Biochemist: The target is an SRPBCC domain-containing protein from Arthrobacter, with this sequence: MTDRIHLSGRARCSPQVLWHTLVDNRAAWWPDMDFAPHPGAPLQERWMEDGVEHISRGTVLAVAPEKLLSFRWTAPDWEAHTVVSFELIPADDDGGGSGGATDVAVTESGFSGLKSGPELSEAHREGWAFHLANLIEQAEK

The starting design is this minibinder: KGKIKFGAMSDEEILSIFQSIVEALKNSGGAKAAVDEAYDYFALIFDEDDFSPELKEKIKKFAKELQ

Backbone model:
Amino acid sequence: MTDRIHLSGRARCSPQVLWHTLVDNRAAWWPDMDFAPHPGAPLQERWMEDGVEHISRGTVLAVAPEKLLSFRWTAPDWEAHTVVSFELIPADDDGGGSGGATDVAVTESGFSGLKSGPELSEAHREGWAFHLANLIEQAEK
Amino acid sequence: KGKIKFGAMSDEEILSIFQSIVEALKNSGGAKAAVDEAYDYFALIFDEDDFSPELKEKIKKFAKELQ
């Protein structure tokens, strides 16, 4: 059983632009997710699949502008929370042309505390691949 | 392995993150529970081998002063 997910990519933009996209312009790439970027803020993701509503709820844990966003979340049938972190790292790309480049990584940990951990980890990996690609695409616009 | 590396973050920034997590969680479960959860969060996210002894002591001191 894999206890964690770790995916990364590179956006051809500055850490400032990527951060804005991640937290301030989130509706453009992750419209189902709602939170304010403050420690302690409630977090909710709500989406529909085949007429069934899926709701995840959590709390924003860490906000280090242009560097780290972390939150924990759970769902009604989960036995525990998992923890999600987005890390932004300035990248050395093409001599730092206009806008620069930034590596971004998303990590989710804690699936070993869940009965359906292996299935959830598999599904969440696919979901993060989708979200990460959309984040980068949006940030590069 | 797989934990986030914060080579660009100072000891002061890392301490500030711990403090923010405690404050974020304190309102829902009290200071002791919030500290316990913040340590659990740090263990999931950070590699403690990257922390200086001084940083570890500052975190411990903050946690004790809250309780």

All structures and binding effects here are a model's computed estimates, not measurements.

What do the binder mutations K5N, I21N and L44G do together in round one?

Structural biologist: They bring a large predicted loss. In helix 1, I21 packs against the target's L61; in helix 2, L44 meets the target's V83 and S109; K5, in the N-terminal loop, has no steady partner. The variant cannot be placed reliably. Removing two hydrophobic contacts is a plausible cause, but the mutations are not separated.

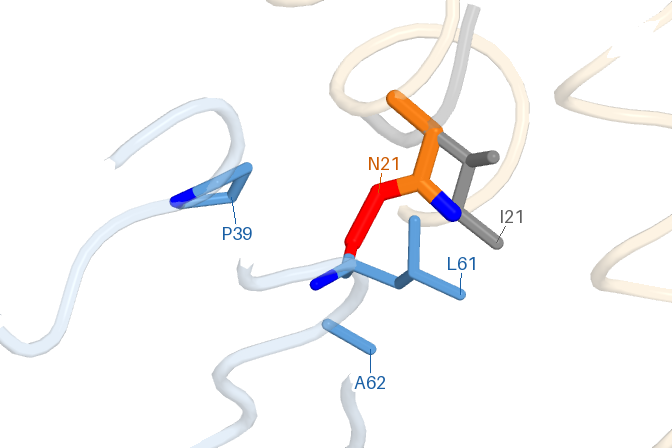
I21N near the target's P39, L61 and A62, with the old side chain gray, the new one orange and target residues blue. Each close-up shows one of several predicted models, with close polar atoms joined by dashes; only those that persist from model to model count as bonds in the text.

Biochemist: How does A8E fare?

Structural biologist: It is predicted to be harmless. This loop alanine only grazes the target's K67, and glutamate grazes K67 and P90 without forming a salt bridge. The starting design remains the incumbent.

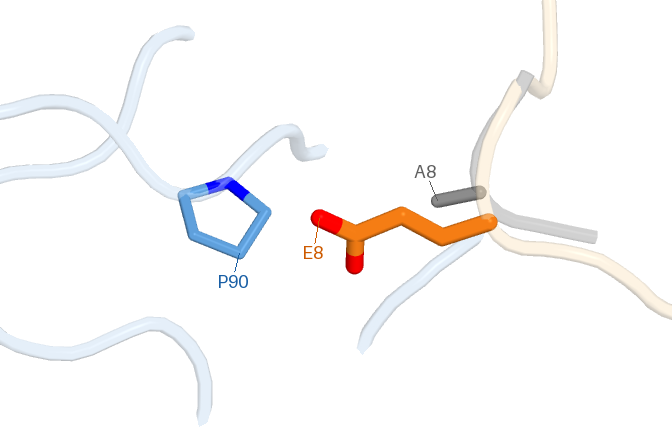
A8E beside the target's P90.

Biochemist: What about I21K?

Structural biologist: The predicted loss is large, and no dependable binding pose emerges. Lysine puts a charge where isoleucine rests against the target's L61. With only this mutation present, I infer that the site needs a nonpolar side chain.

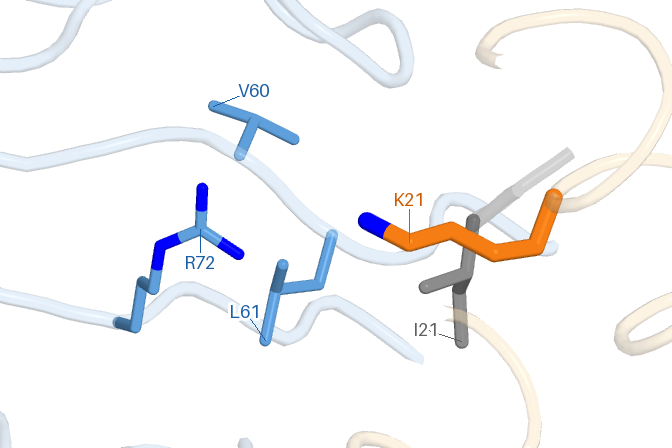
I21K with the target's V60, L61 and R72.

Biochemist: And K5R, F6Y and Y41L together?

Structural biologist: Predicted binding is about the same, so none is kept. R5 brushes the target's E87, while Y6 gives up the loop phenylalanine's packing on the target's L68 and E87. In helix 2, L41 keeps the tyrosine's contact with the target's L61 but loses V83. Those contacts may be dispensable, or the effects may cancel.

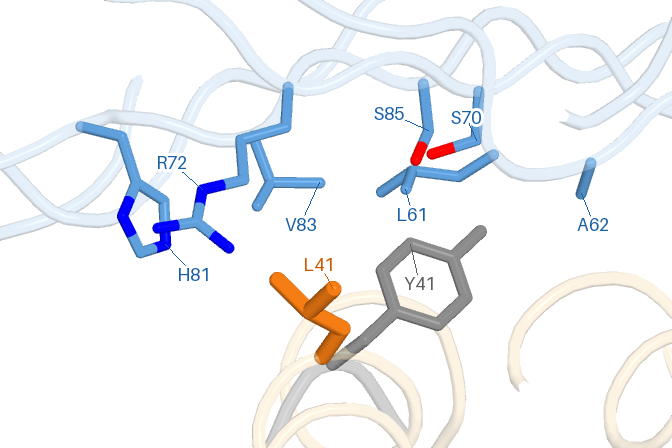
Y41L among the target's L61, R72, H81 and V83.

Biochemist: What happens with G2D, K3E and S20L?

Structural biologist: There is no real predicted change. Loop positions 2 and 3 lack steady partners before and after, so the new acids have nothing to pair with. In helix 1, leucine lies against the target's P39 as serine does.

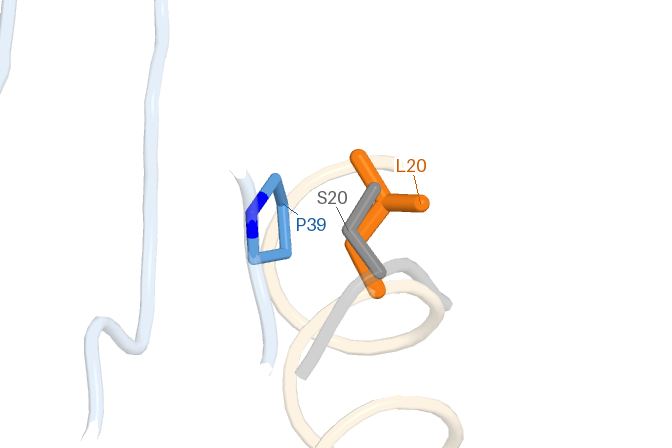
S20L next to the target's P39.

Biochemist: What does I17R do?

Structural biologist: It is predicted to be very harmful. I17, in helix 1, only skims the target's A62, A64 and L68, yet with arginine the complex has no trustworthy pose. A long, charged side chain may fit poorly by that nonpolar patch, or may disturb the binder's own fold.

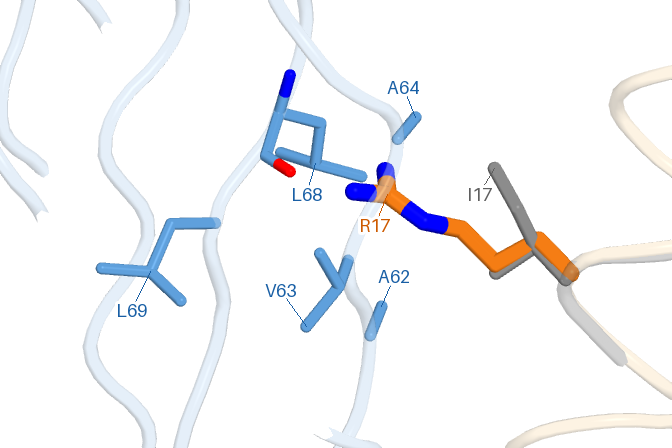
I17R, laid onto the earlier design's pose, near the target's A62, A64 and L68.

Biochemist: How about L25M?

Structural biologist: That gives a large predicted gain and becomes the incumbent. Leucine at this helix 1 position packs on the target's L61, whereas methionine lies against the target's R72. Its longer, flexible, unbranched side chain probably reaches the nonpolar stem of the arginine more easily.

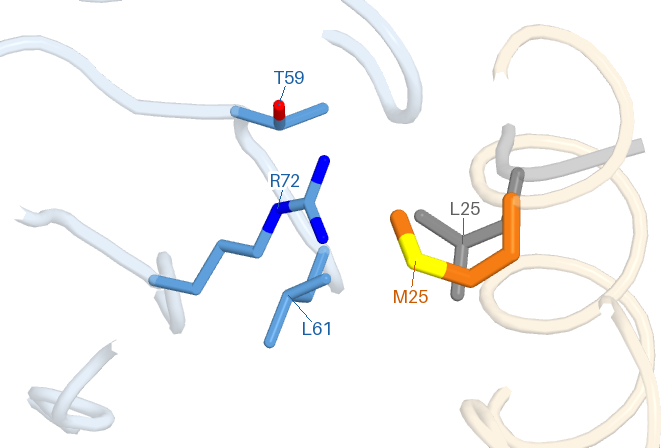
L25M with the target's T59, L61 and R72.

Biochemist: What comes of G2E on that design?

Structural biologist: It is predicted to be harmless, and the incumbent stands. A faint touch on the target's R4 becomes a backbone hydrogen bond, which apparently adds little so near the end of the binder's chain.

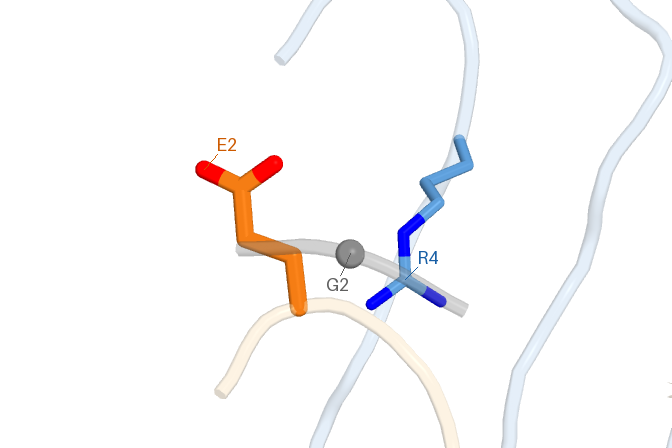
G2E beside the target's R4.

Biochemist: The next round combines K5R, E37S and I45L. What is the outcome?

Structural biologist: A large predicted loss. R5 turns a light contact with the target's E87 into a backbone hydrogen bond. In helix 2, however, S37 loses the glutamate's salt bridge to the target's R72. L45 only grazes the target's S70 and S85, where isoleucine packs on S70 and V83. I suspect the helix 2 mutations, but neither is tested alone.

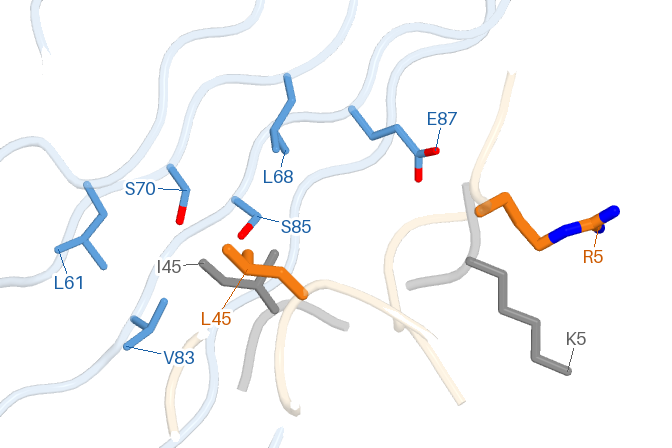
I45L and K5R with the target's S70, V83, S85 and E87.

Biochemist: And I21L?

Structural biologist: It is predicted to be harmful. Leucine still packs on the target's L61, and the binder's I45 now joins it, so the contacts don't explain the loss. Since both lysine and leucine fall short, isoleucine's beta-branched shape may matter as well as its hydrophobicity.

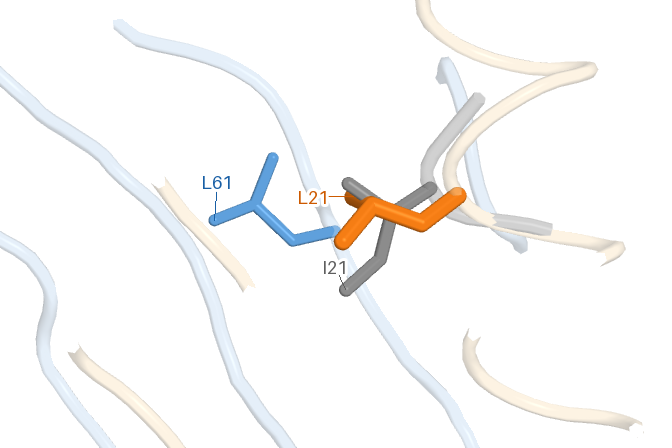
I21L against the target's L61.

Biochemist: What does I4V change?

Structural biologist: Essentially nothing in predicted binding. The loop isoleucine packs on the target's E87, while the shorter valine only brushes the target's D103. That packing seems to contribute little in this design.

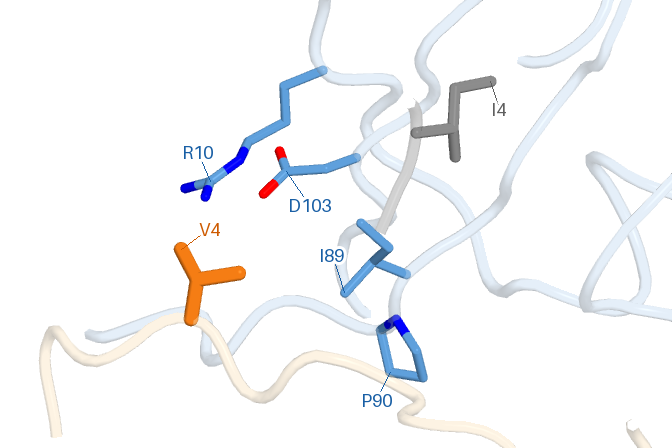
I4V, with the old binder laid onto the new pose, near the target's R10, I89, P90 and D103.

Biochemist: How does A24I fare?

Structural biologist: It yields a predicted gain and is carried forward. Alanine, in helix 1, hardly reaches the target's P39, G40 and V60. Isoleucine packs on P39, G40 and L61, presumably filling space that a methyl group leaves empty. The binder's I45 also gains contact with the target's L61. The gain comes even though S20 leaves the target's P39 and E37 loses its salt bridge to the target's R72.

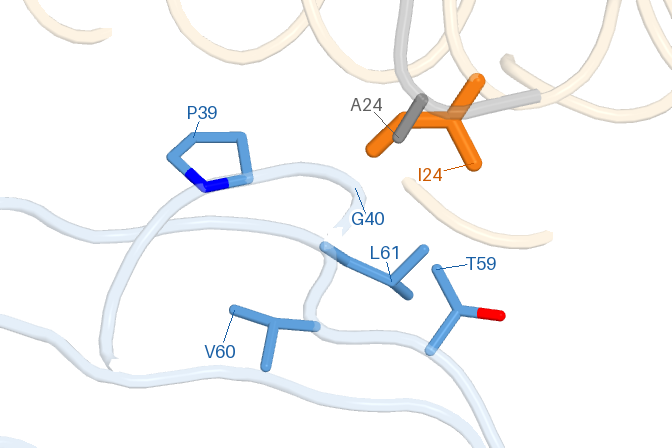
A24I with the target's P39, G40, V60 and L61.

Biochemist: What about E13L, I24W and Y41A?

Structural biologist: Together they are predicted to be very harmful. In helix 1, L13 trades a salt bridge with the target's K67 for packing on A64, while W24 keeps the isoleucine's partners and adds the target's T59. A41 barely reaches the target's L61, whereas tyrosine packs on L61, R72, H81 and V83 and hydrogen-bonds to R72 and H81.

Elsewhere, E37 regains its salt bridge, but I17 and F46 lose their packing on the target's A62 and L68, respectively. Stripping position 41 is a plausible cause, though the lost charge at 13 or the bulk at 24 could also contribute.

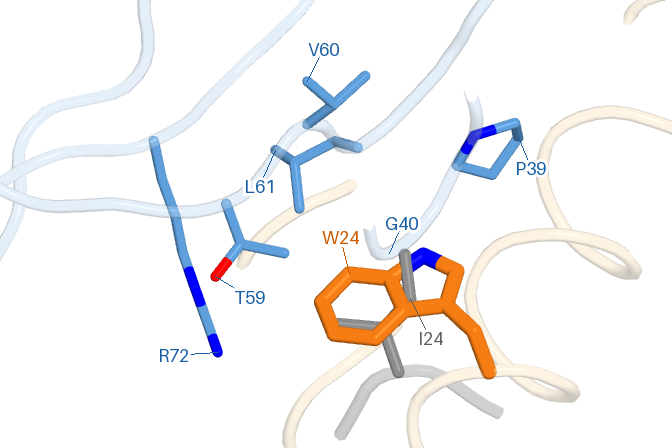
I24W with the target's P39, G40, T59 and L61.

Biochemist: What is the effect of S20W?

Structural biologist: It is predicted to be harmless, with no gain to keep. Tryptophan packs on the target's P39, which serine now only skims. Leucine is also tolerated here as part of a combination, so extra bulk at this position seems to earn little.

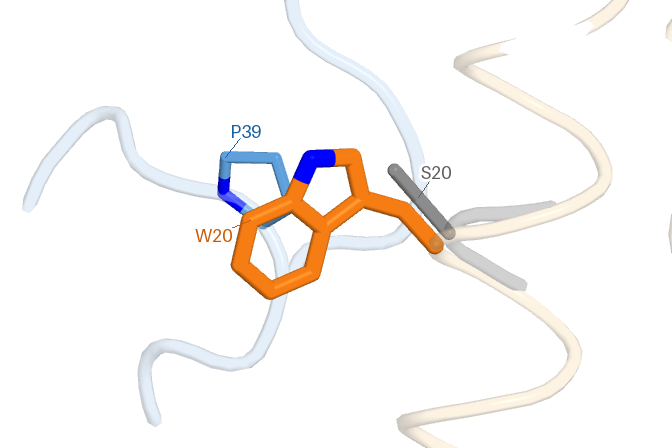
S20W beside the target's P39.

Biochemist: And K5T?

Structural biologist: Predicted binding holds level. Lysine grazes the target's I89, and threonine grazes E87 and I89. Neither engages firmly, so the binder's positive charge here appears unnecessary.

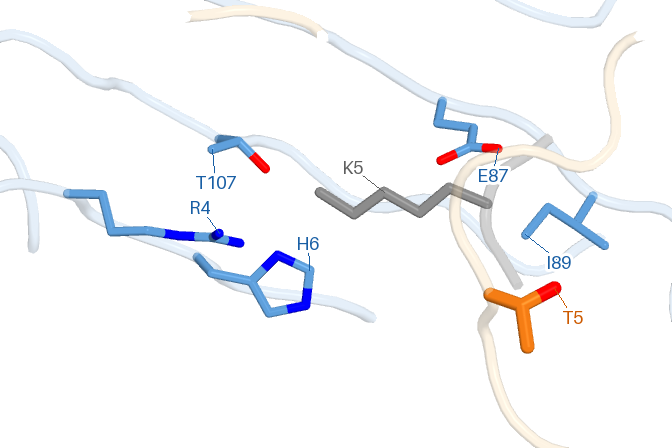
K5T near the target's E87 and I89.

Biochemist: What do K5L, A8L and E37I do?

Structural biologist: They make no appreciable predicted difference, and the incumbent stays. L5 goes from lysine's light touch to packing on the target's K67, L68, E87 and I89. L8 retains alanine's backbone hydrogen bond to the target's K67 and adds packing on I89. Meanwhile, the binder's M9 loses the target's K67 and L68, so the loop may simply be exchanging contacts. Position 37 has no steady partner either way.

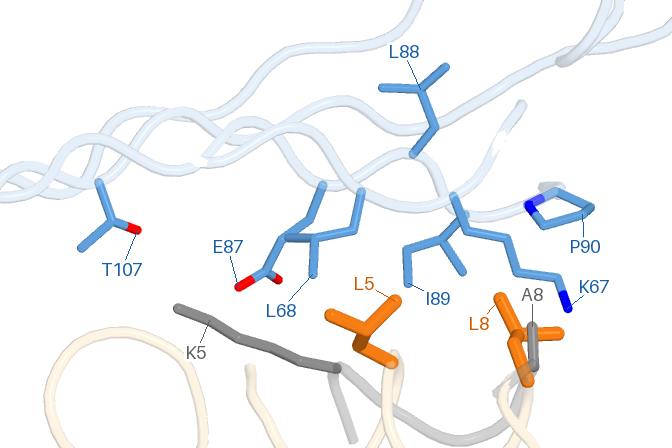
K5L and A8L with the target's K67, L68, E87 and I89.

Biochemist: How do K1S, A8L and Y41D turn out?

Structural biologist: The set is predicted to be helpful and becomes the incumbent. S1 brushes the target's H6, where lysine has no steady contact. L8 packs on the target's I89 in place of the backbone hydrogen bond to K67. D41 keeps tyrosine's packing on the target's L61, H81 and V83 and its hydrogen bond to H81, and now forms a salt bridge with R72. The binder's E37 pairs with that arginine again too.

Placing acids around the target's R72 is an attractive explanation, especially as A8L brings no gain in the previous combination. Still, no variant isolates Y41D.

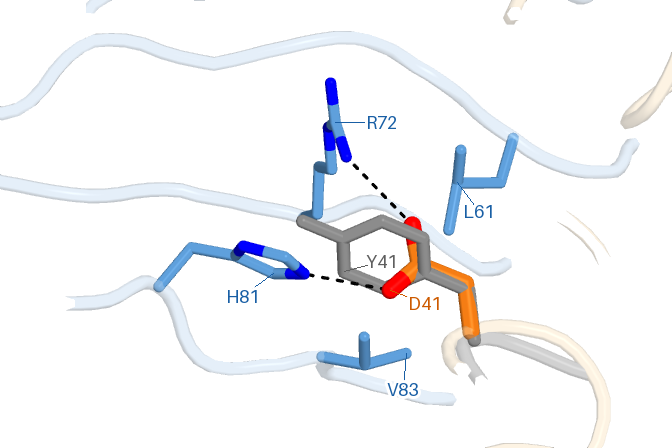
Y41D with the target's L61, R72, H81 and V83.

Biochemist: What about I4N, K5F and I17F?

Structural biologist: They produce a predicted loss and are dropped. N4 gives up isoleucine's packing on the target's E87 and A105. F5 packs on the target's E87 and I89, where lysine only grazes I89. F17 extends from the target's A62 to V63 and A64. The ring may be too bulky there, or losing I4 may matter; this round cannot tell them apart.

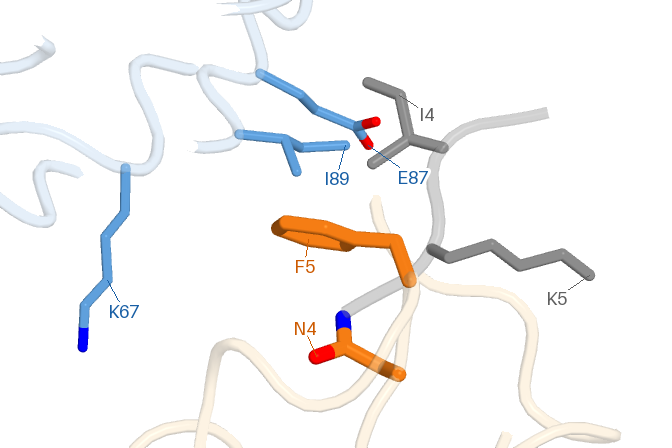
I4N and K5F, with the old binder laid onto the new pose, near the target's K67, E87 and I89.

Biochemist: Which design is best overall?

Structural biologist: The one carrying K1S, A8L, A24I, L25M and Y41D. It shows a large predicted gain over the start, and its modelled interface is confident.

Its sequence is: SGKIKFGLMSDEEILSIFQSIVEIMKNSGGAKAAVDEAYDDFALIFDEDDFSPELKEKIKKFAKELQ

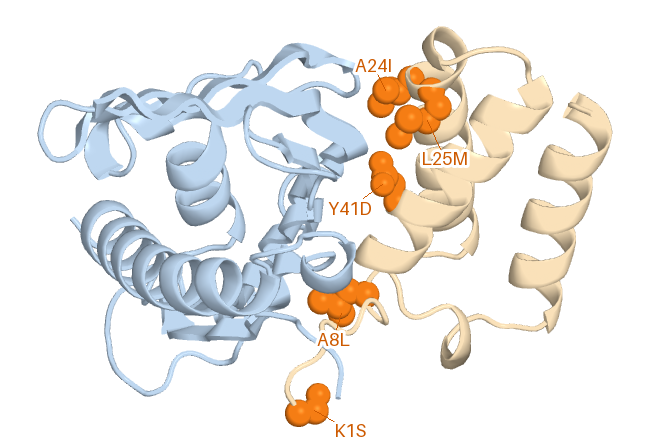
The final complex, with the target pale blue, the binder pale orange and side chains that differ from the start as orange spheres.

Biochemist: So what does this target want from a binder?

Structural biologist: The predictions favor hydrophobic side chains fitted around the target's strand residue L61. The binder's I21, I24 and I45 all pack there, with I24 also covering the target's P39 and G40. Beside them, I17 meets the target's A62, and L44 and I45 meet its V83. The clearest gains come from isoleucine at 24 and from methionine at 25, against the target's R72.

Around that patch, the favored design pairs acids with the target's basic residues: E37 and D41 with R72, and E13 with K67. D41 also hydrogen-bonds to the target's H81. These pairings are less certain, since those positions are only mutated in combinations.

The predictions argue against lysine at binder position 21, arginine at 17, and even leucine at 21. They also suggest caution about shrinking positions 41 and 44 to alanine or glycine, or disturbing I45. Position 20 and much of the N-terminal loop tolerate varied side chains, but added contacts there show no clear predicted benefit of their own.